# Designing a minibinder against an ImmA/IrrE family metallo-endopeptidase

The target was an ImmA/IrrE family metallo-endopeptidase from *Timonella senegalensis*, or possibly one domain of it.

Target sequence: MHNLLAHAASLGCRVYFFPMPDDWEGYFDSSDAIVINSRMTEPYQREVLAHELGHAWHGHDWRHPHDQERDERQADLYAARLLISPTEYALAEAICEHPAAIARELAISTDLVTIWQDWLHRQRIPA

Starting binder: MILEGSEELKKEIEKEFEDFFKEVESIRKEFLKKYSKNVSKRDARRLVQRKLGKPFKKFFDEKMKDKLNEIYVN

The predicted pose of the binder on its target:
């Protein structure tokens, strides 16, 4: 968590942890405020915070939406790359290449592992 | 570093969040239903949150930001 908070500060963002309804995860105000639902587990709070930092880094703004689905994919990739060490990923993949097994080994969601794998597959340089 | 009466301020903040989420609940459910037809439940929830960004920013700026700063600054 503290590394993510330092990263938020480097982007000029203040992070607030506060209880929100169950279906809500987090919110970026398109400026300098991020709210994270404190009712979520701490590992998932980290994933949601990394996602909102992806919006902050890309400058995603509800006032100038181009493609909300693309914006979400960009924020998810940012989160995956922020939370997943390439070295630790390679070690986990060498044990078992199934996304769910890698996710358990890395203690992150299978969704982020899948996003990471799709990104890695698209790289010009072969693995 | 905790302000005197911070428990009352936290309750006030919680009530303001609750009132806001009640206000937007019908539109949130409508968008969630619409998006869930084409994407996962996880992705649908996040798209809905982006659709509610404008009303959330207005609510946050007007009702919440200063109160949250009082709790976290002290």
């Amino acid at each position: 968590m503290h590394n993510l908070l330092a990263h938020a500060a480097s982007l000029g963002c203040r992070v607030y942890f506060f209880p929100m309804p169950d279906d809500w995860e987090g919110y970026f105000d398109s400026s300098d405020a991020i709210v994270i639902n404190s009712r979520m587990t701490e590992p998932y709070q980290r994933e949601v915070l990394a996602h909102e930092l992806g919006h902050a880094w890309h400058g995603h703004d509800w006032r100038h939406p181009h493609d909300q689905e693309r914006d979400e994919r960009q924020a998810d990739l940012y989160a995956a790359r922020l939370l997943i060490s390439p070295t630790e990923y390679a070690l986990a993949e060498a044990i078992c290449e199934h996304p769910a097994a890698i996710a358990r080994e890395l203690a992150i969601s299978t969704d982020l592992v899948t996003i990471w794998q799709d990104w890695l597959h698209r790289q010009r340089i072969p693995a | 570093m905790i302000l005197e009466g911070s428990e009352e301020l936290k309750k006030e903040i919680e009530k303001e969040f609750e009132d806001f989420f009640k206000e937007v609940e019908s539109i949130r459910k409508e968008f969630l239903k619409k998006y869930s037809k084409n994407v996962s439940k996880r992705d649908a929830r996040r798209l809905v949150q982006r659709k509610l960004g404008k009303p959330f920013k207005k609510f946050f700026d007007e009702k919440m930001k200063d109160k949250l700063n009082e709790i976290y600054v002290n």

All structures here were modeled, and every effect on binding is a prediction, not a measurement.

## The contacts around target Trp24 and Tyr27

The first variant combined Glu14→Met in binder helix 1 with Gln49→Leu and Gly53→Leu in helix 2, and computed binding stayed about level. Met14 kept the contact with target Phe18 and added Pro19. Leu49 still lay against target Trp24 but could not make glutamine's hydrogen bonds to the backbone of Glu25 and Gly26. Leu53 exchanged a backbone hydrogen bond to target Tyr27 for packing against Tyr27 and Trp62. Nonpolar gains may have offset polar losses, and the starting design remained the current lead.

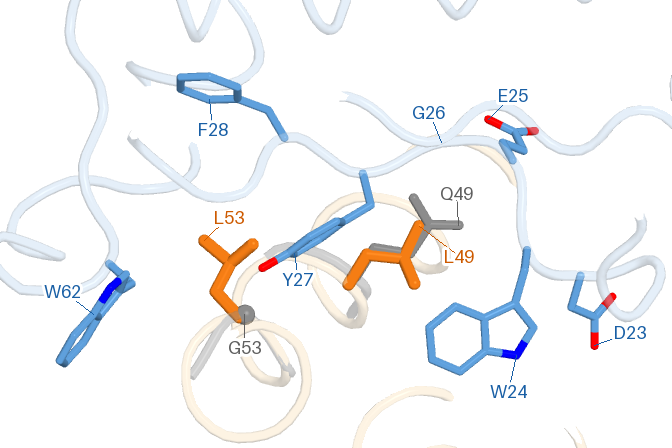
Gln49→Leu and Gly53→Leu near target Trp24, Glu25, Gly26, Tyr27 and Trp62, with old side chains gray, new ones orange and target residues blue. Each close-up shows one of several predicted models, with close polar atoms joined by dashes; the discussion ignores those that don't recur across predictions.

With Lys10→Ala in helix 1 and Arg46→His and Gln49→Phe in helix 2, computed binding went down. Position 10 only grazed target Phe18 either way. Arg46 had formed salt bridges with target Glu25 and Asp76; the shorter, mostly neutral histidine instead hydrogen-bonded to Glu25 and Glu72. Phe49 touched target Trp24 but lost the backbone hydrogen bonds. Either polar loss could have contributed.

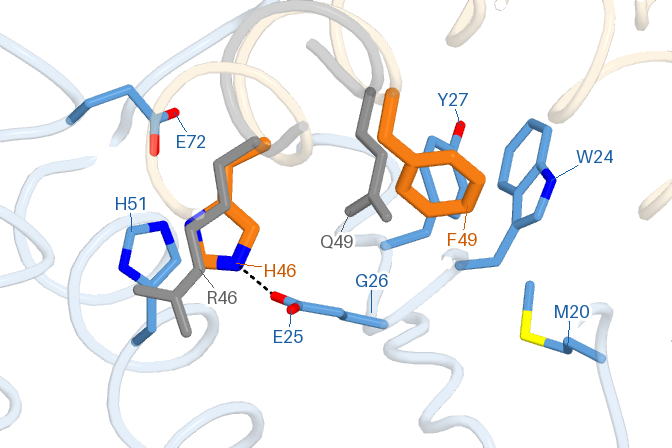
Arg46→His and Gln49→Phe with target Trp24, Glu25, Gly26, His51 and Glu72.

Arg28→Ala in helix 1, together with Phe56→Tyr and Tyr72→Asn in helix 2, had a strongly negative predicted effect. Arg28 had paired with target Asp23, Phe56 had rested on Met20, Trp24 and Tyr27, and Tyr72 on Tyr16. The variant could not be placed reliably on the target, so its contacts were unknown and no single substitution could be blamed.

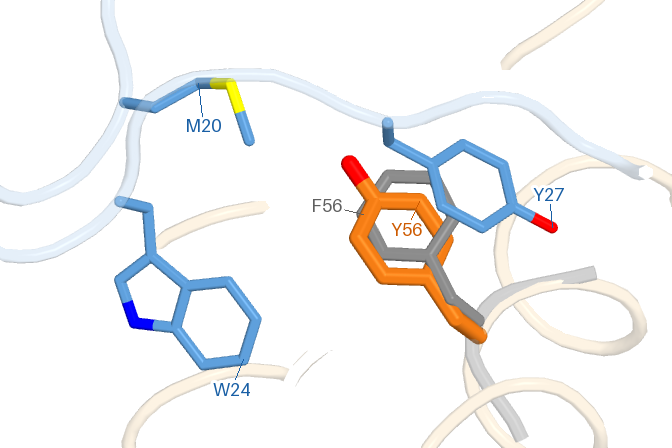
Phe56→Tyr with target Met20, Trp24 and Tyr27.

Arg28→Tyr alone left computed binding essentially unchanged. Tyrosine gave up the salt bridge to target Asp23 but hydrogen-bonded to that residue's backbone and packed against Asp23 and Trp24. The charge seemed dispensable when another large side chain supplied contacts.

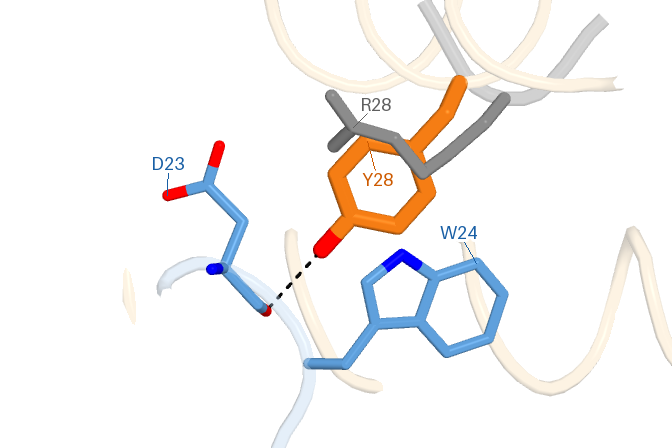
Arg28→Tyr beside target Asp23 and Trp24.

## Target Phe18 and the surrounding surface

Computed binding went up with Phe17→Leu in helix 1. Phenylalanine had packed against target Phe18, whereas leucine reached both Phe18 and Met20. Binder Phe60 also gained contacts with target Tyr27 and Asp29, although a few contacts elsewhere were lost. The smaller, branched side chain may have let the helices settle better on this nonpolar surface. This variant became the current lead.

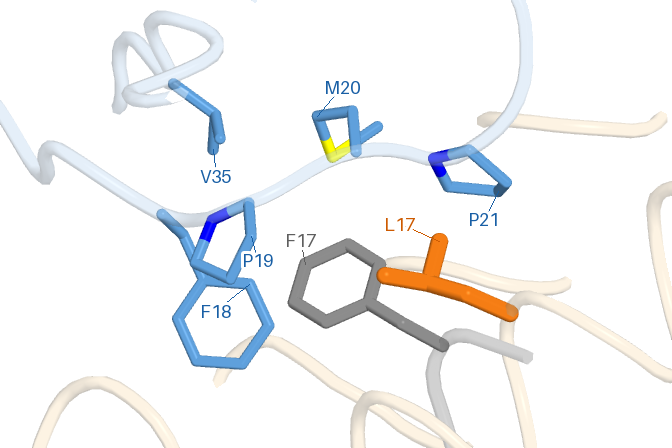
Phe17→Leu near target Phe18, Pro19 and Met20.

For Gly53→Gln in helix 2, the predicted effect was neutral. Glycine had only brushed target Trp62, and glutamine packed against it, but binder Arg46 lost its hydrogen bond to target His51. There was apparently room for a side chain here, with little net benefit.

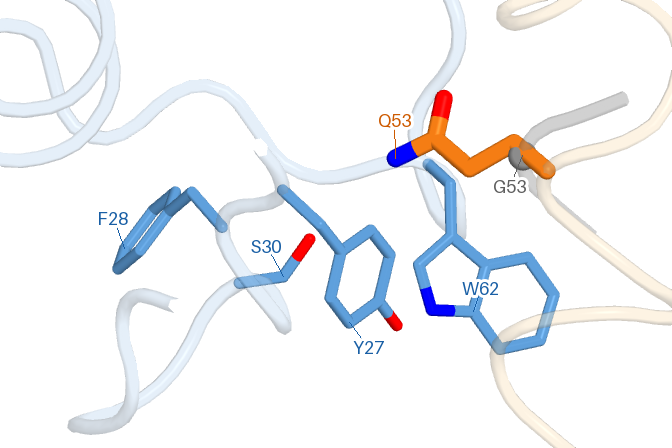
Gly53→Gln near target Tyr27 and Trp62.

Leu68→Phe, late in helix 2, sent computed binding sharply down. The ring kept leucine's contacts with target Tyr16 and Phe18 and added Val35. However, binder Leu17 lost target Met20, and binder Arg46 lost its salt bridge to Glu25. The bulkier residue may have shifted the whole binder, so an extra local contact was no guarantee of a better fit.

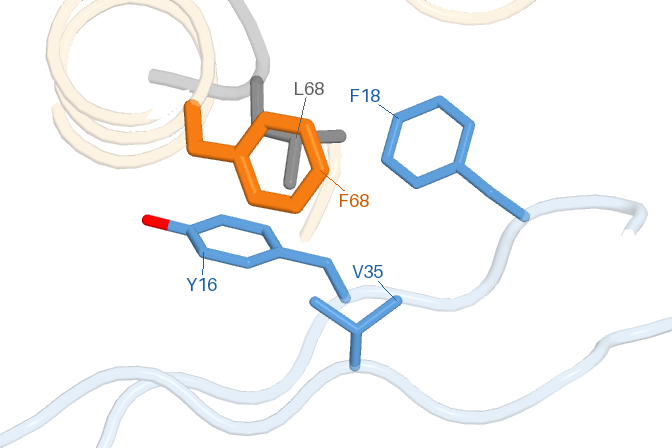
Leu68→Phe against target Tyr16, Phe18 and Val35.

## The two ends of the interface

Pairing Arg46→His with Phe56→Ile, both in helix 2, produced a large drop in computed binding. His46 hydrogen-bonded to target Glu25 but lacked arginine's salt bridges and its hydrogen bonds to Tyr44 and His51. Ile56 retained only target Tyr27, where phenylalanine had also covered Met20 and Trp24. Both the charged and the aromatic contacts had shrunk, and their costs could not be separated.

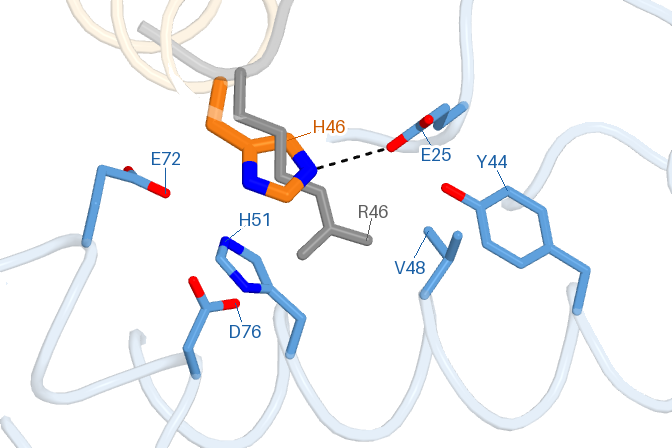
Arg46→His among target Glu25, Tyr44, His51, Glu72 and Asp76.

The predicted effect of Val73→Arg, near the binder's C terminus, was negative. Valine had been at the fringe of target Arg14, and arginine found no lasting partner. Binder Lys10, Ile13 and Glu14 all lost contact with target Phe18. Repulsion from Arg14 was one possible cause, though the contacts did not establish it.

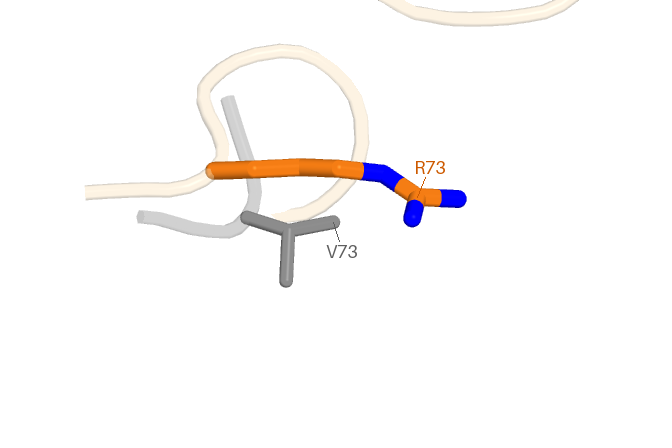
Val73→Arg, with the old binder laid onto the new pose and no target residue close enough to draw.

Phe21→Val in helix 1 and Tyr72→Asp in helix 2 together raised computed binding. Val21 kept the contacts with target Pro21 and Trp24, while binder Phe20, Val24 and Arg28 joined it on Trp24, and Gln49 and Leu52 withdrew. Asp72 made no stable contact, whereas tyrosine had packed against target Tyr16 and hydrogen-bonded to the nearby backbone. Repacking around Trp24 or an acid near target Arg14 might have helped, but neither substitution was tested alone. Both were carried into the current lead.

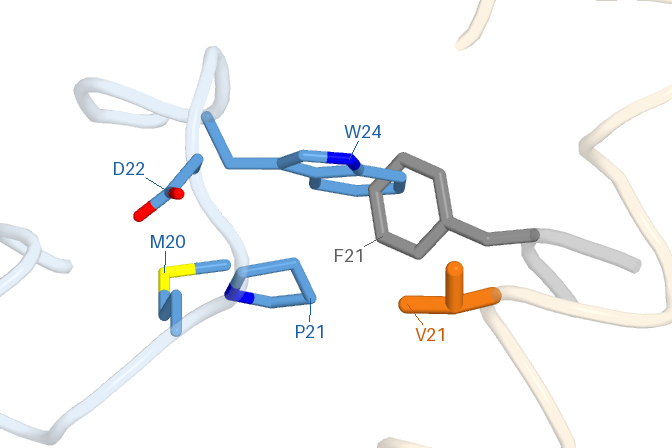
Phe21→Val near target Met20, Pro21 and Trp24.

## The face of binder helix 2

Computed binding fell with Arg50→Met in helix 2. In this lead, arginine formed salt bridges with target Asp71 and Glu72 and a hydrogen bond to His55. Methionine packed against His55, Gln68 and Glu72 but had no charge to offer the acids, which probably explained the decline.

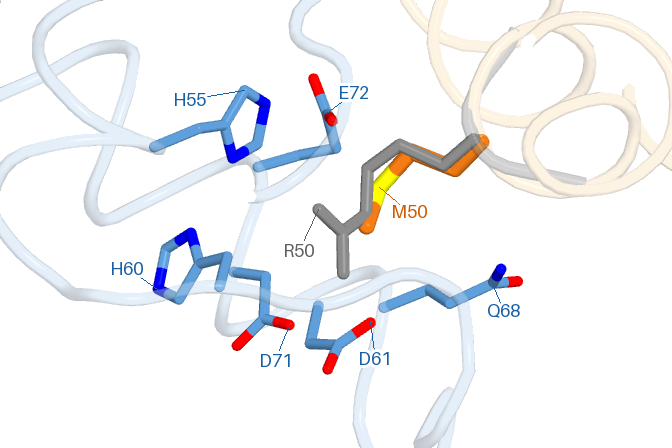
Arg50→Met among target His55, Gln68, Asp71 and Glu72.

The next variant carried Lys10→Arg and Val21→Phe in helix 1 and Lys57→Gln in helix 2, and its predicted effect was positive. Arg10 kept the contact with target Phe18 and added a hydrogen bond to the backbone of target Phe17. The restored Phe21 reached Met20 as well as Pro21 and Trp24. Gln57 gave up lysine's salt bridge to target Asp29 and lay against Tyr27 and Trp62. Broader packing and the new hydrogen bond plausibly outweighed that loss, though the credit belonged to the set. All three entered the current lead.

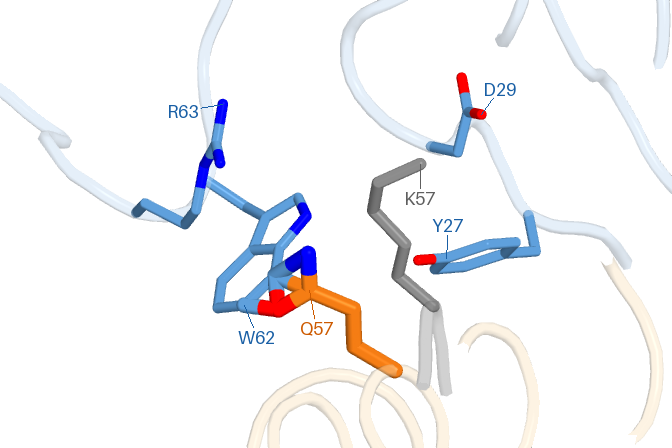
Lys57→Gln near target Tyr27, Asp29 and Trp62.

Phe60→Tyr in helix 2 made little difference to computed binding. The ring stayed against target Tyr27 and Asp29, and its new hydroxyl allowed a hydrogen bond to Asp29, but the contact with Val35 disappeared. This looked like an even trade.

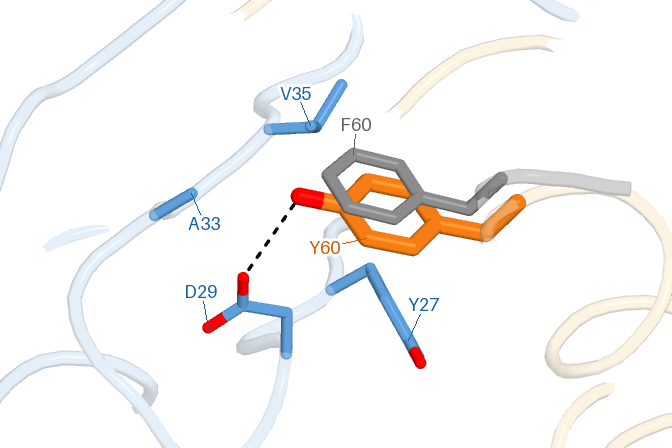
Phe60→Tyr among target Tyr27, Asp29, Ala33 and Val35.

When Val48→Ile and Gln49→Ser were made side by side in helix 2, computed binding went down. Val48 had no persistent target contact, and isoleucine only skimmed Asp23 and Trp24. Serine appeared too short to reproduce glutamine's packing against target Trp24 and Glu25 or its backbone hydrogen bonds. Leucine had been tolerated here in the first variant, so lost bulk may have mattered as well as lost bonds.

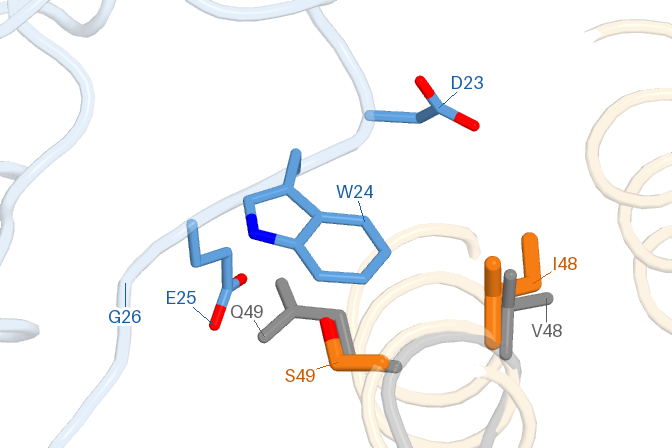
Val48→Ile and Gln49→Ser beside target Asp23, Trp24, Glu25 and Gly26.

Asp43→Lys, Arg50→Met and Phe60→Tyr, all in helix 2, had a neutral predicted effect. Neither residue at position 43 held a target contact, and Tyr60 again traded target Val35 for a hydrogen bond to Asp29. In this lead, Arg50 had no salt bridges and simply packed against target Gln68, as methionine also did. That probably explained why a previously costly substitution was now tolerated.

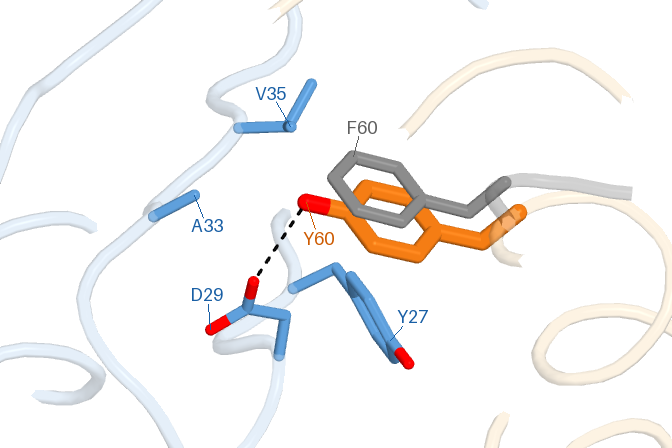
Phe60→Tyr with target Tyr27, Asp29 and Val35.

With just Arg50→Met and Phe60→Tyr, computed binding again held steady. Met50 made only glancing contact with target Gln68 and Glu72, and Tyr60 repeated its hydrogen bond to Asp29. The similar result suggested that the charge at binder position 43 had mattered little.

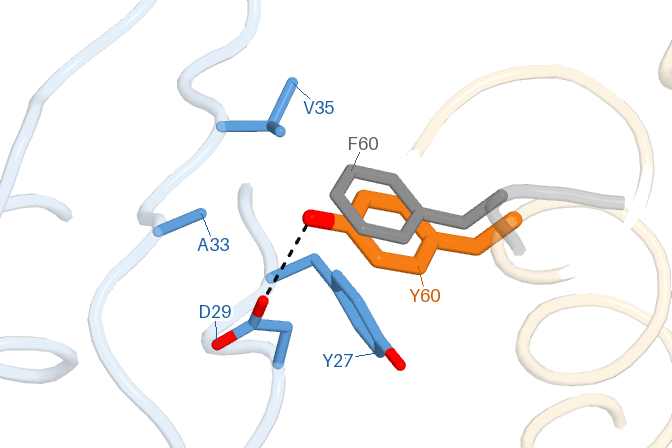
Phe60→Tyr near target Tyr27, Asp29, Ala33 and Val35.

Leu9→Ala in helix 1, combined with Arg50→Met, moved computed binding neither up nor down to any clear degree. Position 9 stayed clear of the target, and Met50 took over arginine's packing against target Gln68. The interface was little altered, and the current lead was retained.

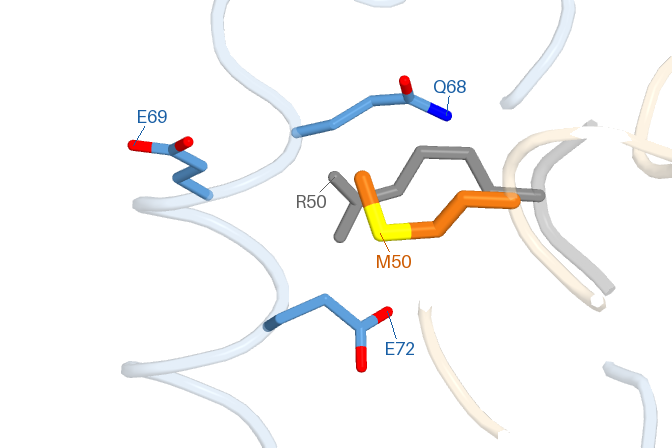
Arg50→Met near target Gln68, Glu69 and Glu72.

## The complex as a whole

The best design overall came from the variant with Lys10→Arg, Val21→Phe and Lys57→Gln. It differed from the start by Lys10→Arg, Phe17→Leu, Lys57→Gln and Tyr72→Asp. Its computed binding was far higher, and its interface was modeled with confidence.

Final binder: MILEGSEELRKEIEKELEDFFKEVESIRKEFLKKYSKNVSKRDARRLVQRKLGKPFQKFFDEKMKDKLNEIDVN

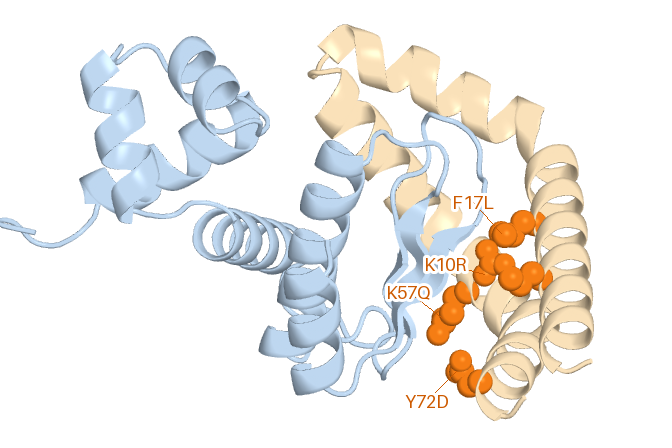
The whole final complex, with the target pale blue, the binder pale orange and side chains that differ from the start as orange spheres.

The predictions favored close nonpolar packing over target Tyr16, Phe18, Met20, Trp24 and Tyr27. Leucine did better than phenylalanine at binder positions 17 and 68, while the best design used aromatic rings at 21, 56 and 60, with tyrosine also acceptable at 60. Around this patch, it placed Arg10 against the target's Phe17 backbone, Gln49 against the Glu25 and Gly26 backbone, and Gln57 on Tyr27 and Trp62. Its Asp72 paired with target Arg14, although the individual value of these polar residues remained uncertain.

The acidic surface of target Glu25, Asp76 and Asp111 appeared to favor long, positive side chains, supplied by binder Arg42, Arg45 and Arg46. Position 28 accepted arginine or tyrosine, and arginine at 50 seemed to matter only when it formed salt bridges. The predictions argued against phenylalanine at 68 and arginine at 73. On evidence from combined substitutions only, they also discouraged replacing Arg46 or Phe56 and shortening Gln49.